# Shaping an antibody around a lysine-bearing loop

A lysine projects from a loop of the RQC P-site tRNA stabilizing factor of Bacillota, and both chains of the starting antibody Fv met around it.

Target sequence: MRIDKFLKVSRLVKRRPIAKEMADQGRIKVNGRVVKSSYDVKVGDVIEVGYGKRQIKAKVRNIRETTKKSEASELYELID

Starting design: VH: EVQLVQSGAEVKKPGSSVKVSCKASGGTVNIYLYSWVRQAPGQGLEWMGGILRIDGTPNYAQKFQGRVTITADESTSTAYMELSSLRSEDTAVYYCARLDFPTPDDDSESWGQGTLVTVSS VL: NFMLTQPHSVSESPGKTVTISCTRSSGNIGYNSVYWYQQRPGSAPTTVIYRNDKRPSGVPDRFSGSIDSSSNSASLTISGLKTEDEADYYCQSDDFSSQTDVFGGGTKLTVL

Computed backbone of the complex, before any changes:
Amino acid sequence: MRIDKFLKVSRLVKRRPIAKEMADQGRIKVNGRVVKSSYDVKVGDVIEVGYGKRQIKAKVRNIRETTKKSEASELYELID
Amino acid sequence: EVQLVQSGAEVKKPGSSVKVSCKASGGTVNIYLYSWVRQAPGQGLEWMGGILRIDGTPNYAQKFQGRVTITADESTSTAYMELSSLRSEDTAVYYCARLDFPTPDDDSESWGQGTLVTVSS
Amino acid sequence: NFMLTQPHSVSESPGKTVTISCTRSSGNIGYNSVYWYQQRPGSAPTTVIYRNDKRPSGVPDRFSGSIDSSSNSASLTISGLKTEDEADYYCQSDDFSSQTDVFGGGTKLTVL
Repeated sequence: MRIDKFLKVSRLVKRRPIAKEMADQGRIKVNGRVVKSSYDVKVGDVIEVGYGKRQIKAKVRNIRETTKKSEASELYELID
Repeated sequence: EVQLVQSGAEVKKPGSSVKVSCKASGGTVNIYLYSWVRQAPGQGLEWMGGILRIDGTPNYAQKFQGRVTITADESTSTAYMELSSLRSEDTAVYYCARLDFPTPDDDSESWGQGTLVTVSS
Repeated sequence: NFMLTQPHSVSESPGKTVTISCTRSSGNIGYNSVYWYQQRPGSAPTTVIYRNDKRPSGVPDRFSGSIDSSSNSASLTISGLKTEDEADYYCQSDDFSSQTDVFGGGTKLTVL
């Protein structure tokens, strides 16, 4: 799954165009490296994404398509 | 450096609405967050809501959900906060703040001068 | 939702060091950035710490911020206290799930 889609379906980012702009600005890292919006996400990846106070670090737990808000938080685990 | 200039003080009656403007000047950053924060007399800072430029969808504190509307006009570099159904407890100084993200590691924040809104009969 | 709890007031003598605590009631404080604001009477707030421990340009290096995950708290430390540091200080963090911000109740710093 593309990281821009993963960020949207996990609700870490509201919309895919926002995730793409974040990637273009170097605001998405996976395992410490800046990635493009097309990066193929893997379980166990550590994602860093956001702007200032809207920045988080999350470990990927599961990769599936979902539109349910209650299931989105099951896709990742927040970390320090 | 971004500078924020807010609209002037207002006196309102209960049940009316107020719309405060916040004009930004300077700044070359294309990713920024407007926040609206109020302070009642002798009280602390209270976050009301904010809007991130690239998202365009505001987020509100639950306390103000349904009464507050936050917008931004990129063509005029102006943010707006509208609070409806005013009560005497809405008497406060209303601040805008803008947080710019010039690099992934740096933030730059500016505060407006504040706008006194007085709600009285 | 969560709360940020600060002491109501702290005081210390000029030249000494003061620490202002900010405790998060739920969620891990390390998951979201903490900002610190100074407000002098009659003035707008100004940012003194961003992203836990970083200083804006023009803020003296005697201001420092830290996070303690074990107590779920942030701290603002001001060393070499000056009378001009007498102000109200607020911490601020966010609730990522709701994308909303929360301010602490504020701390009045008195420099005796």

That lysine, K53, sits in the stretch Y51, G52, K53, R54, with a helix carrying I18, E21, M22 and Q25 nearby. Target residues have no prefix, while H: and L: mark the binder's heavy and light chains, each numbered sequentially. Every structure and effect described here was computed rather than measured. Each design was made from, and compared with, the best so far, called the working design.

## The helix face and CDR-L2

In the modelled complex, the H:I54W variant bound less favorably than the working design. In CDR-H2, the isoleucine had rested against I18, E21 and Y51. Tryptophan may be too bulky for that spot, but the variant could not be placed reliably, so its contacts are unknown.

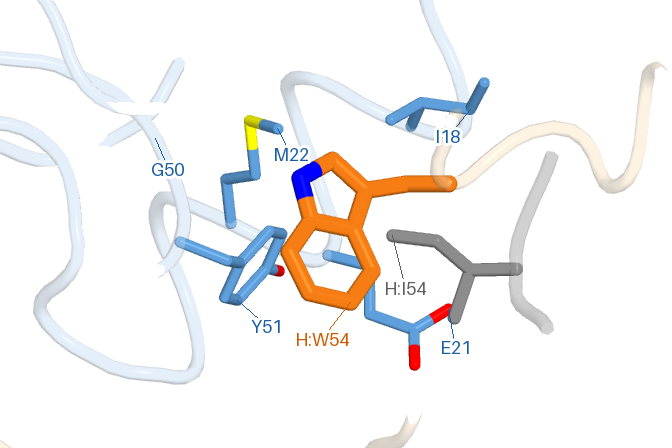
H:I54W laid onto the earlier pose near I18, E21 and Y51, with the old side chain gray, the new one orange and target residues blue. The close-ups each come from a single predicted structure, whose polar contacts are dashed; the discussion ignores those that don't recur across predictions.

For L:R51T, the predicted interface was worse. This CDR-L2 arginine had lain close to the like-charged R27, but it also touched G52 and hydrogen-bonded to Q55. Shortening it may have cost more than any relief from repulsion, although there was no dependable pose to confirm this.

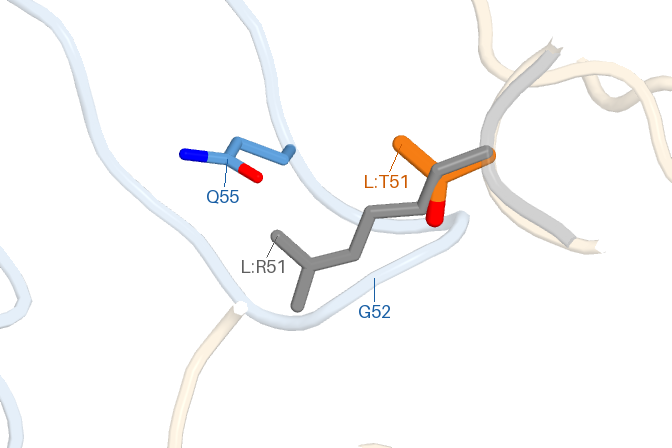
L:R51T laid onto the earlier pose beside G52 and Q55.

## Around the K53 loop

With L:S33N, predicted binding went up, and this became the working design. The CDR-L1 serine had only grazed G52 and K53, whereas asparagine hydrogen-bonded to the G52 backbone, probably thanks to its longer reach. K53 also gained a salt bridge with H:E109 and a hydrogen bond with L:Y37, though H:D55 lost its bridge to R15.

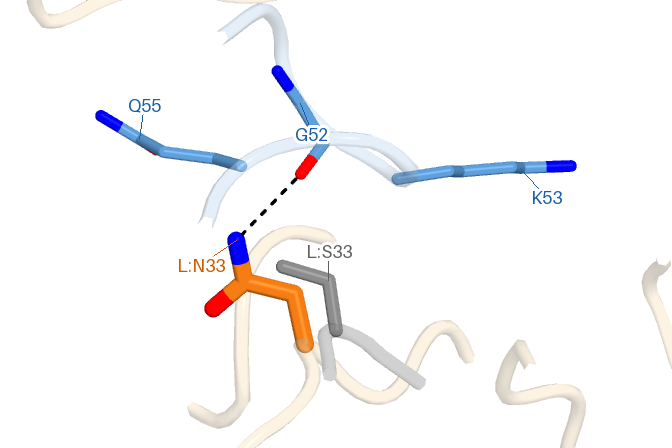
L:S33N beside G52, K53 and Q55.

Together, H:I31F and L:D94G left the modelled hold tighter, and both were carried forward. In CDR-H1, isoleucine had been touching only Y51, while the broader phenylalanine ring covered Q25, R27 and Y51. In CDR-L3, glycine gave up a salt bridge with R54, and nearby L:N33 gained a backbone hydrogen bond with K53. Neither mutation was tried alone, so the credit cannot be divided.

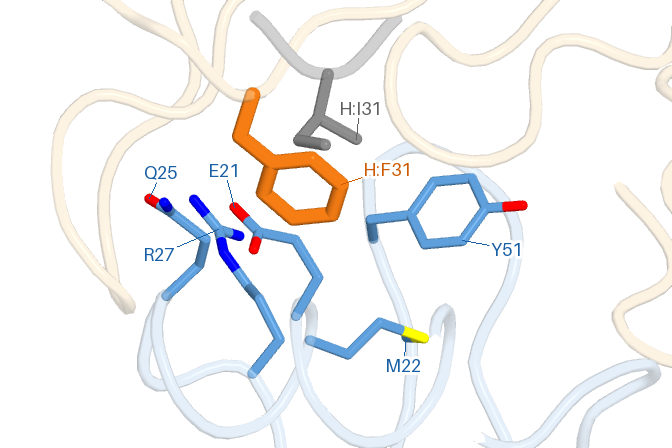
H:I31F among Q25, R27 and Y51.

Judged against the working design, the predicted hold of H:D107S was looser. This CDR-H3 aspartate had merely brushed G52, and serine made no lasting contact, so local contacts do not explain the result. Packing shifted elsewhere, with H:F31 trading Q25 for M22 and H:F101 leaving Y51.

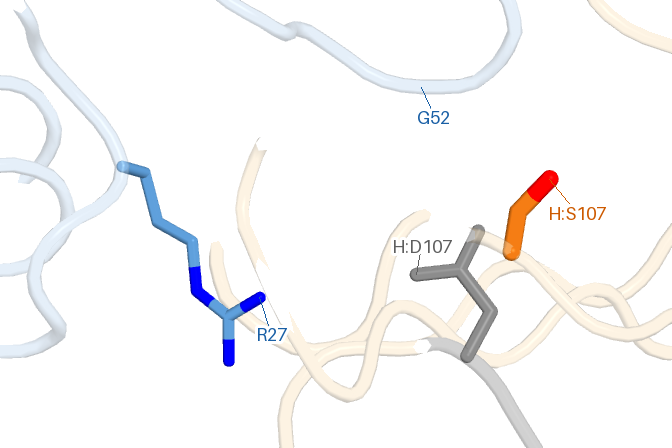
H:D107S near R27 and G52.

## The basic side chains K14 and R54

Computed binding after H:D55K and L:N32F was far weaker. The CDR-H2 aspartate had paired with K14 and leaned on I18, while the CDR-L1 asparagine had hydrogen-bonded to the Q55 backbone. Afterwards the binder sat differently, with the lysine against I56 and the phenylalanine finding no stable partner. Charge reversal beside K14 and the lost hydrogen bond are both plausible causes.

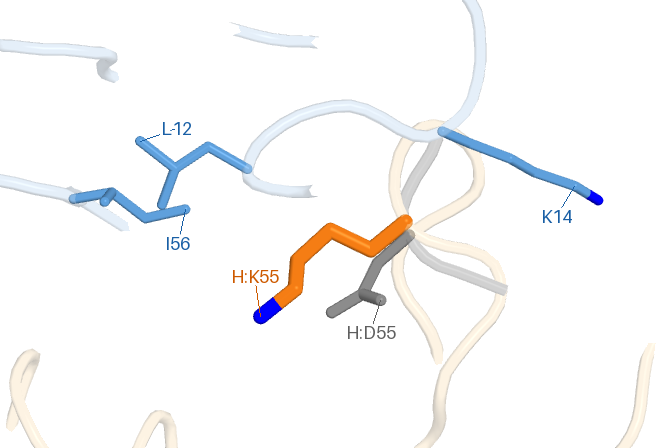
H:D55K with L12, K14 and I56, the old binder laid onto the new pose.

In the modelled complex, L:D101E bound about as favorably as the working design. Both acids at this CDR-L3 position lay against K53 and formed a salt bridge with R54, and glutamate added some packing on R54. Side-chain length seemed to matter little with the charge preserved. The aspartate stayed.

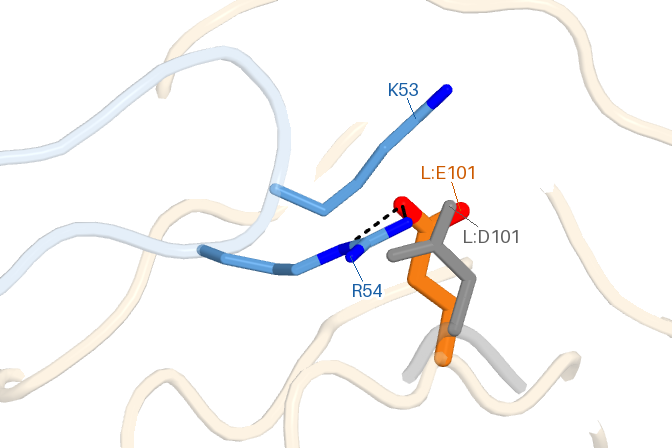
L:D101E beside K53 and R54.

## The CDR3 loops and Y51

For L:S93D, the interface was predicted to bind worse. Serine had been at the edge of contact with K53, and aspartate formed no persistent interaction with the target. Elsewhere, H:F101 left Y51 and H:D105 lost a salt bridge with K29. The effect may have been indirect, since an acid placed near a lysine does not necessarily pair with it.

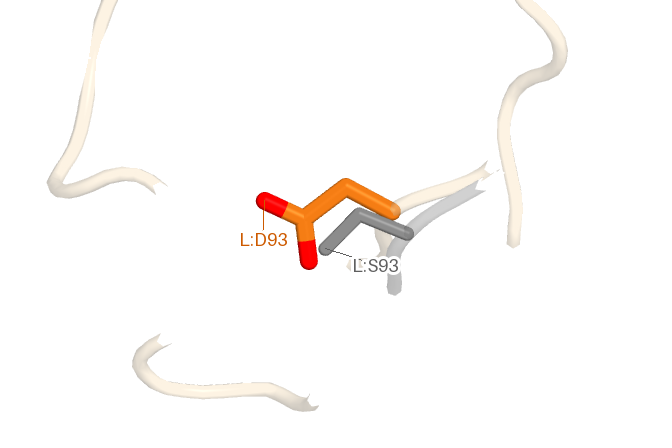
L:S93D, the old binder laid onto the new pose, with no target residue near enough to draw.

L:Q99I left the computed hold looser. Glutamine had hydrogen-bonded to Y51 and R54, including a backbone bond to R54. Isoleucine still touched both residues but made none of those bonds, and L:N33 lost its bonds to G52 and K53. This suggests that nonpolar contact could not replace hydrogen bonding here.

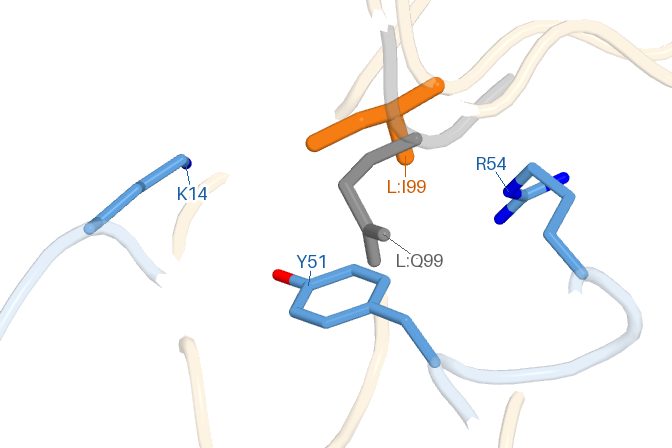
L:Q99I among K14, Y51 and R54.

Against the working design, H:F101M had a firmer predicted hold and was kept. In CDR-H3, phenylalanine had lain across R27, Y51 and G52. Methionine retained the Y51 contact and made a backbone hydrogen bond to R27, although the bridge from H:D105 to K29 was lost. A slimmer, flexible side chain may have let the backbone settle more comfortably.

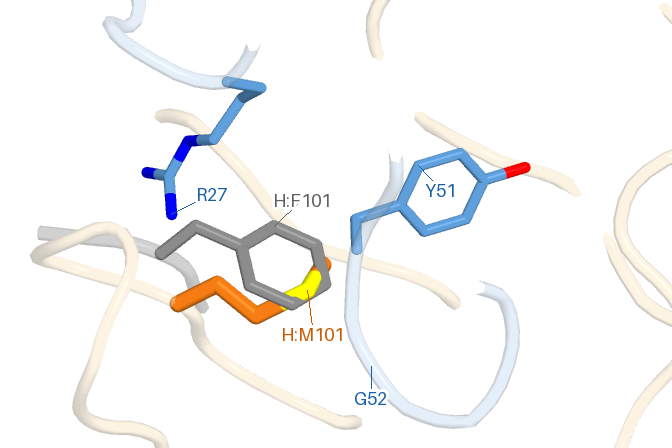
H:F101M beside R27, Y51 and G52.

## The helix and the partners of K53

After H:I54K and H:E109W, predicted binding was far weaker. Isoleucine had rested on E21, whereas lysine scarcely reached R15 and I18. In CDR-H3, tryptophan replaced the salt bridge to K53 with a glancing contact. Both mutations made the binder more positive against a site rich in basic residues, which may explain the drop, but their shares are unknown.

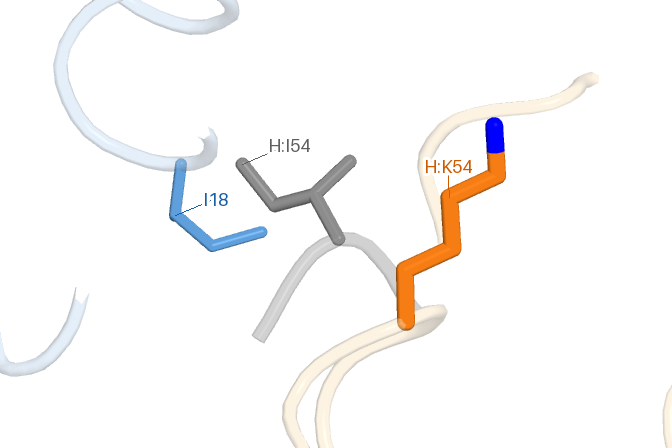
H:I54K near I18, the old binder laid onto the new pose.

In the modelled complex, L:N33E bound less favorably than the working design. Asparagine had hydrogen-bonded to the backbones of G52 and K53, while glutamate simply lay against K53 and Q55. An amide can donate a hydrogen bond to a backbone carbonyl and a carboxylate cannot. Together with the earlier serine, this suggests that the position needed a donor of sufficient length.

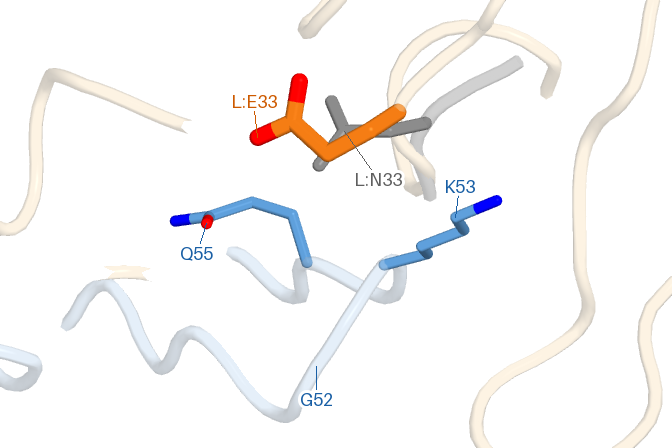
L:N33E beside G52, K53 and Q55.

## CDR-L3 along the target's strands

For L:Q99N, the predicted interface bound about the same, and glutamine stayed. The shorter amide kept the hydrogen bond to Y51 and the backbone bond to R54. It gave up packing on both residues and the side-chain bond to R54, apparently at little cost.

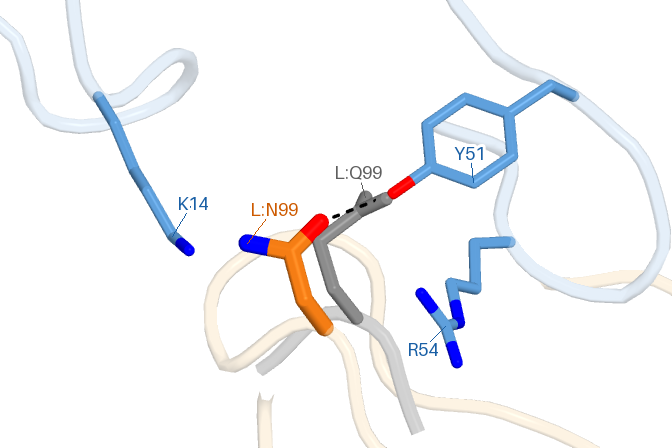
L:Q99N among K14, Y51 and R54.

With L:Q99E, computed binding stayed roughly level, and glutamine was again retained. Glutamate preserved the same bonds as asparagine and added a salt bridge with K14, for no net gain. The Y51 hydrogen bond and the backbone bond to R54 therefore looked like the useful features, as only isoleucine lacked them.

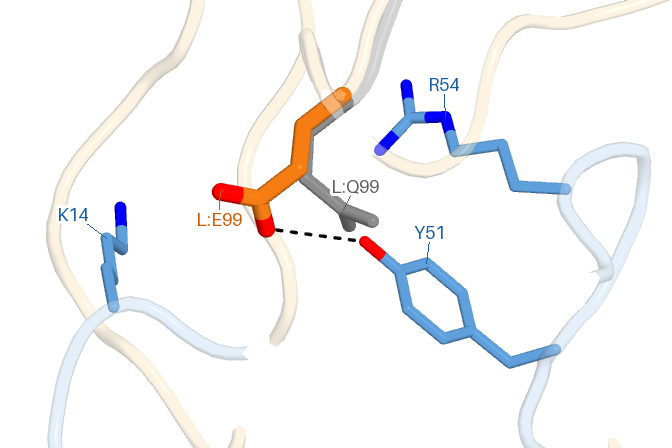
L:Q99E among K14, Y51 and R54.

Predicted binding after L:F96W and L:S97L was stronger, and both were kept. Like phenylalanine, tryptophan covered M22, V49, G50, R54, Q55 and I56, but it exchanged V13 for Y51 and hydrogen-bonded to the L12 backbone. Its ring NH offers a donor that phenylalanine lacks. Leucine settled against I56, which serine had hardly reached. Either mutation, or both, could account for the gain.

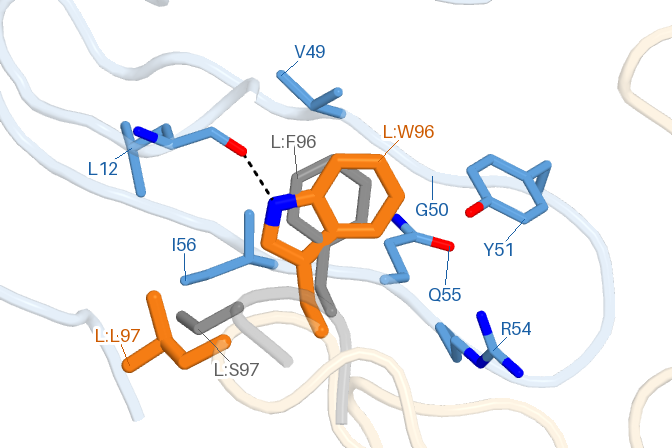
L:F96W and L:S97L with L12, V49, Y51 and I56.

## What the target wants from a binder

That design was the best overall, with predicted binding far better than at the start. It carried H:I31F, H:F101M, L:S33N, L:D94G, L:F96W and L:S97L.

Final design: VH: EVQLVQSGAEVKKPGSSVKVSCKASGGTVNFYLYSWVRQAPGQGLEWMGGILRIDGTPNYAQKFQGRVTITADESTSTAYMELSSLRSEDTAVYYCARLDMPTPDDDSESWGQGTLVTVSS VL: NFMLTQPHSVSESPGKTVTISCTRSSGNIGYNNVYWYQQRPGSAPTTVIYRNDKRPSGVPDRFSGSIDSSSNSASLTISGLKTEDEADYYCQSGDWLSQTDVFGGGTKLTVL

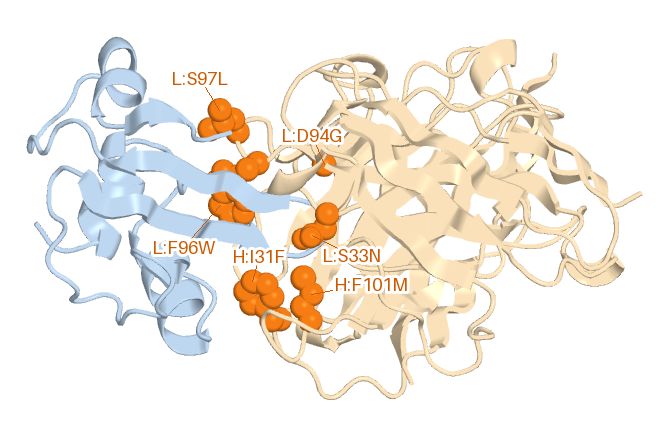
The whole final complex, with the target pale blue, the binder pale orange and side chains that differ from the start as orange spheres.

The predictions favor acids that actually reach the target's basic residues: H:D55 for K14, H:E109 for K53, and aspartate or glutamate at L:101 for R54. They also favor hydrogen bonds along the K53 loop and its flanks, from asparagine at L:32 and L:33 and from glutamine, asparagine or glutamate at L:99.

Around these polar contacts, they favor fitted hydrophobic side chains, with isoleucine at H:54 against the helix and methionine at H:101 against Y51. Phenylalanine at H:31 with glycine at L:94, and tryptophan at L:96 with leucine at L:97, are supported only as pairs.

The predictions disfavor tryptophan at H:54, isoleucine at L:99, acids at L:33 or L:93, and the paired mutations that introduced lysine into CDR-H2. They also argue for keeping L:R51 and H:D107, whose replacements fared worse for reasons the contacts left unclear.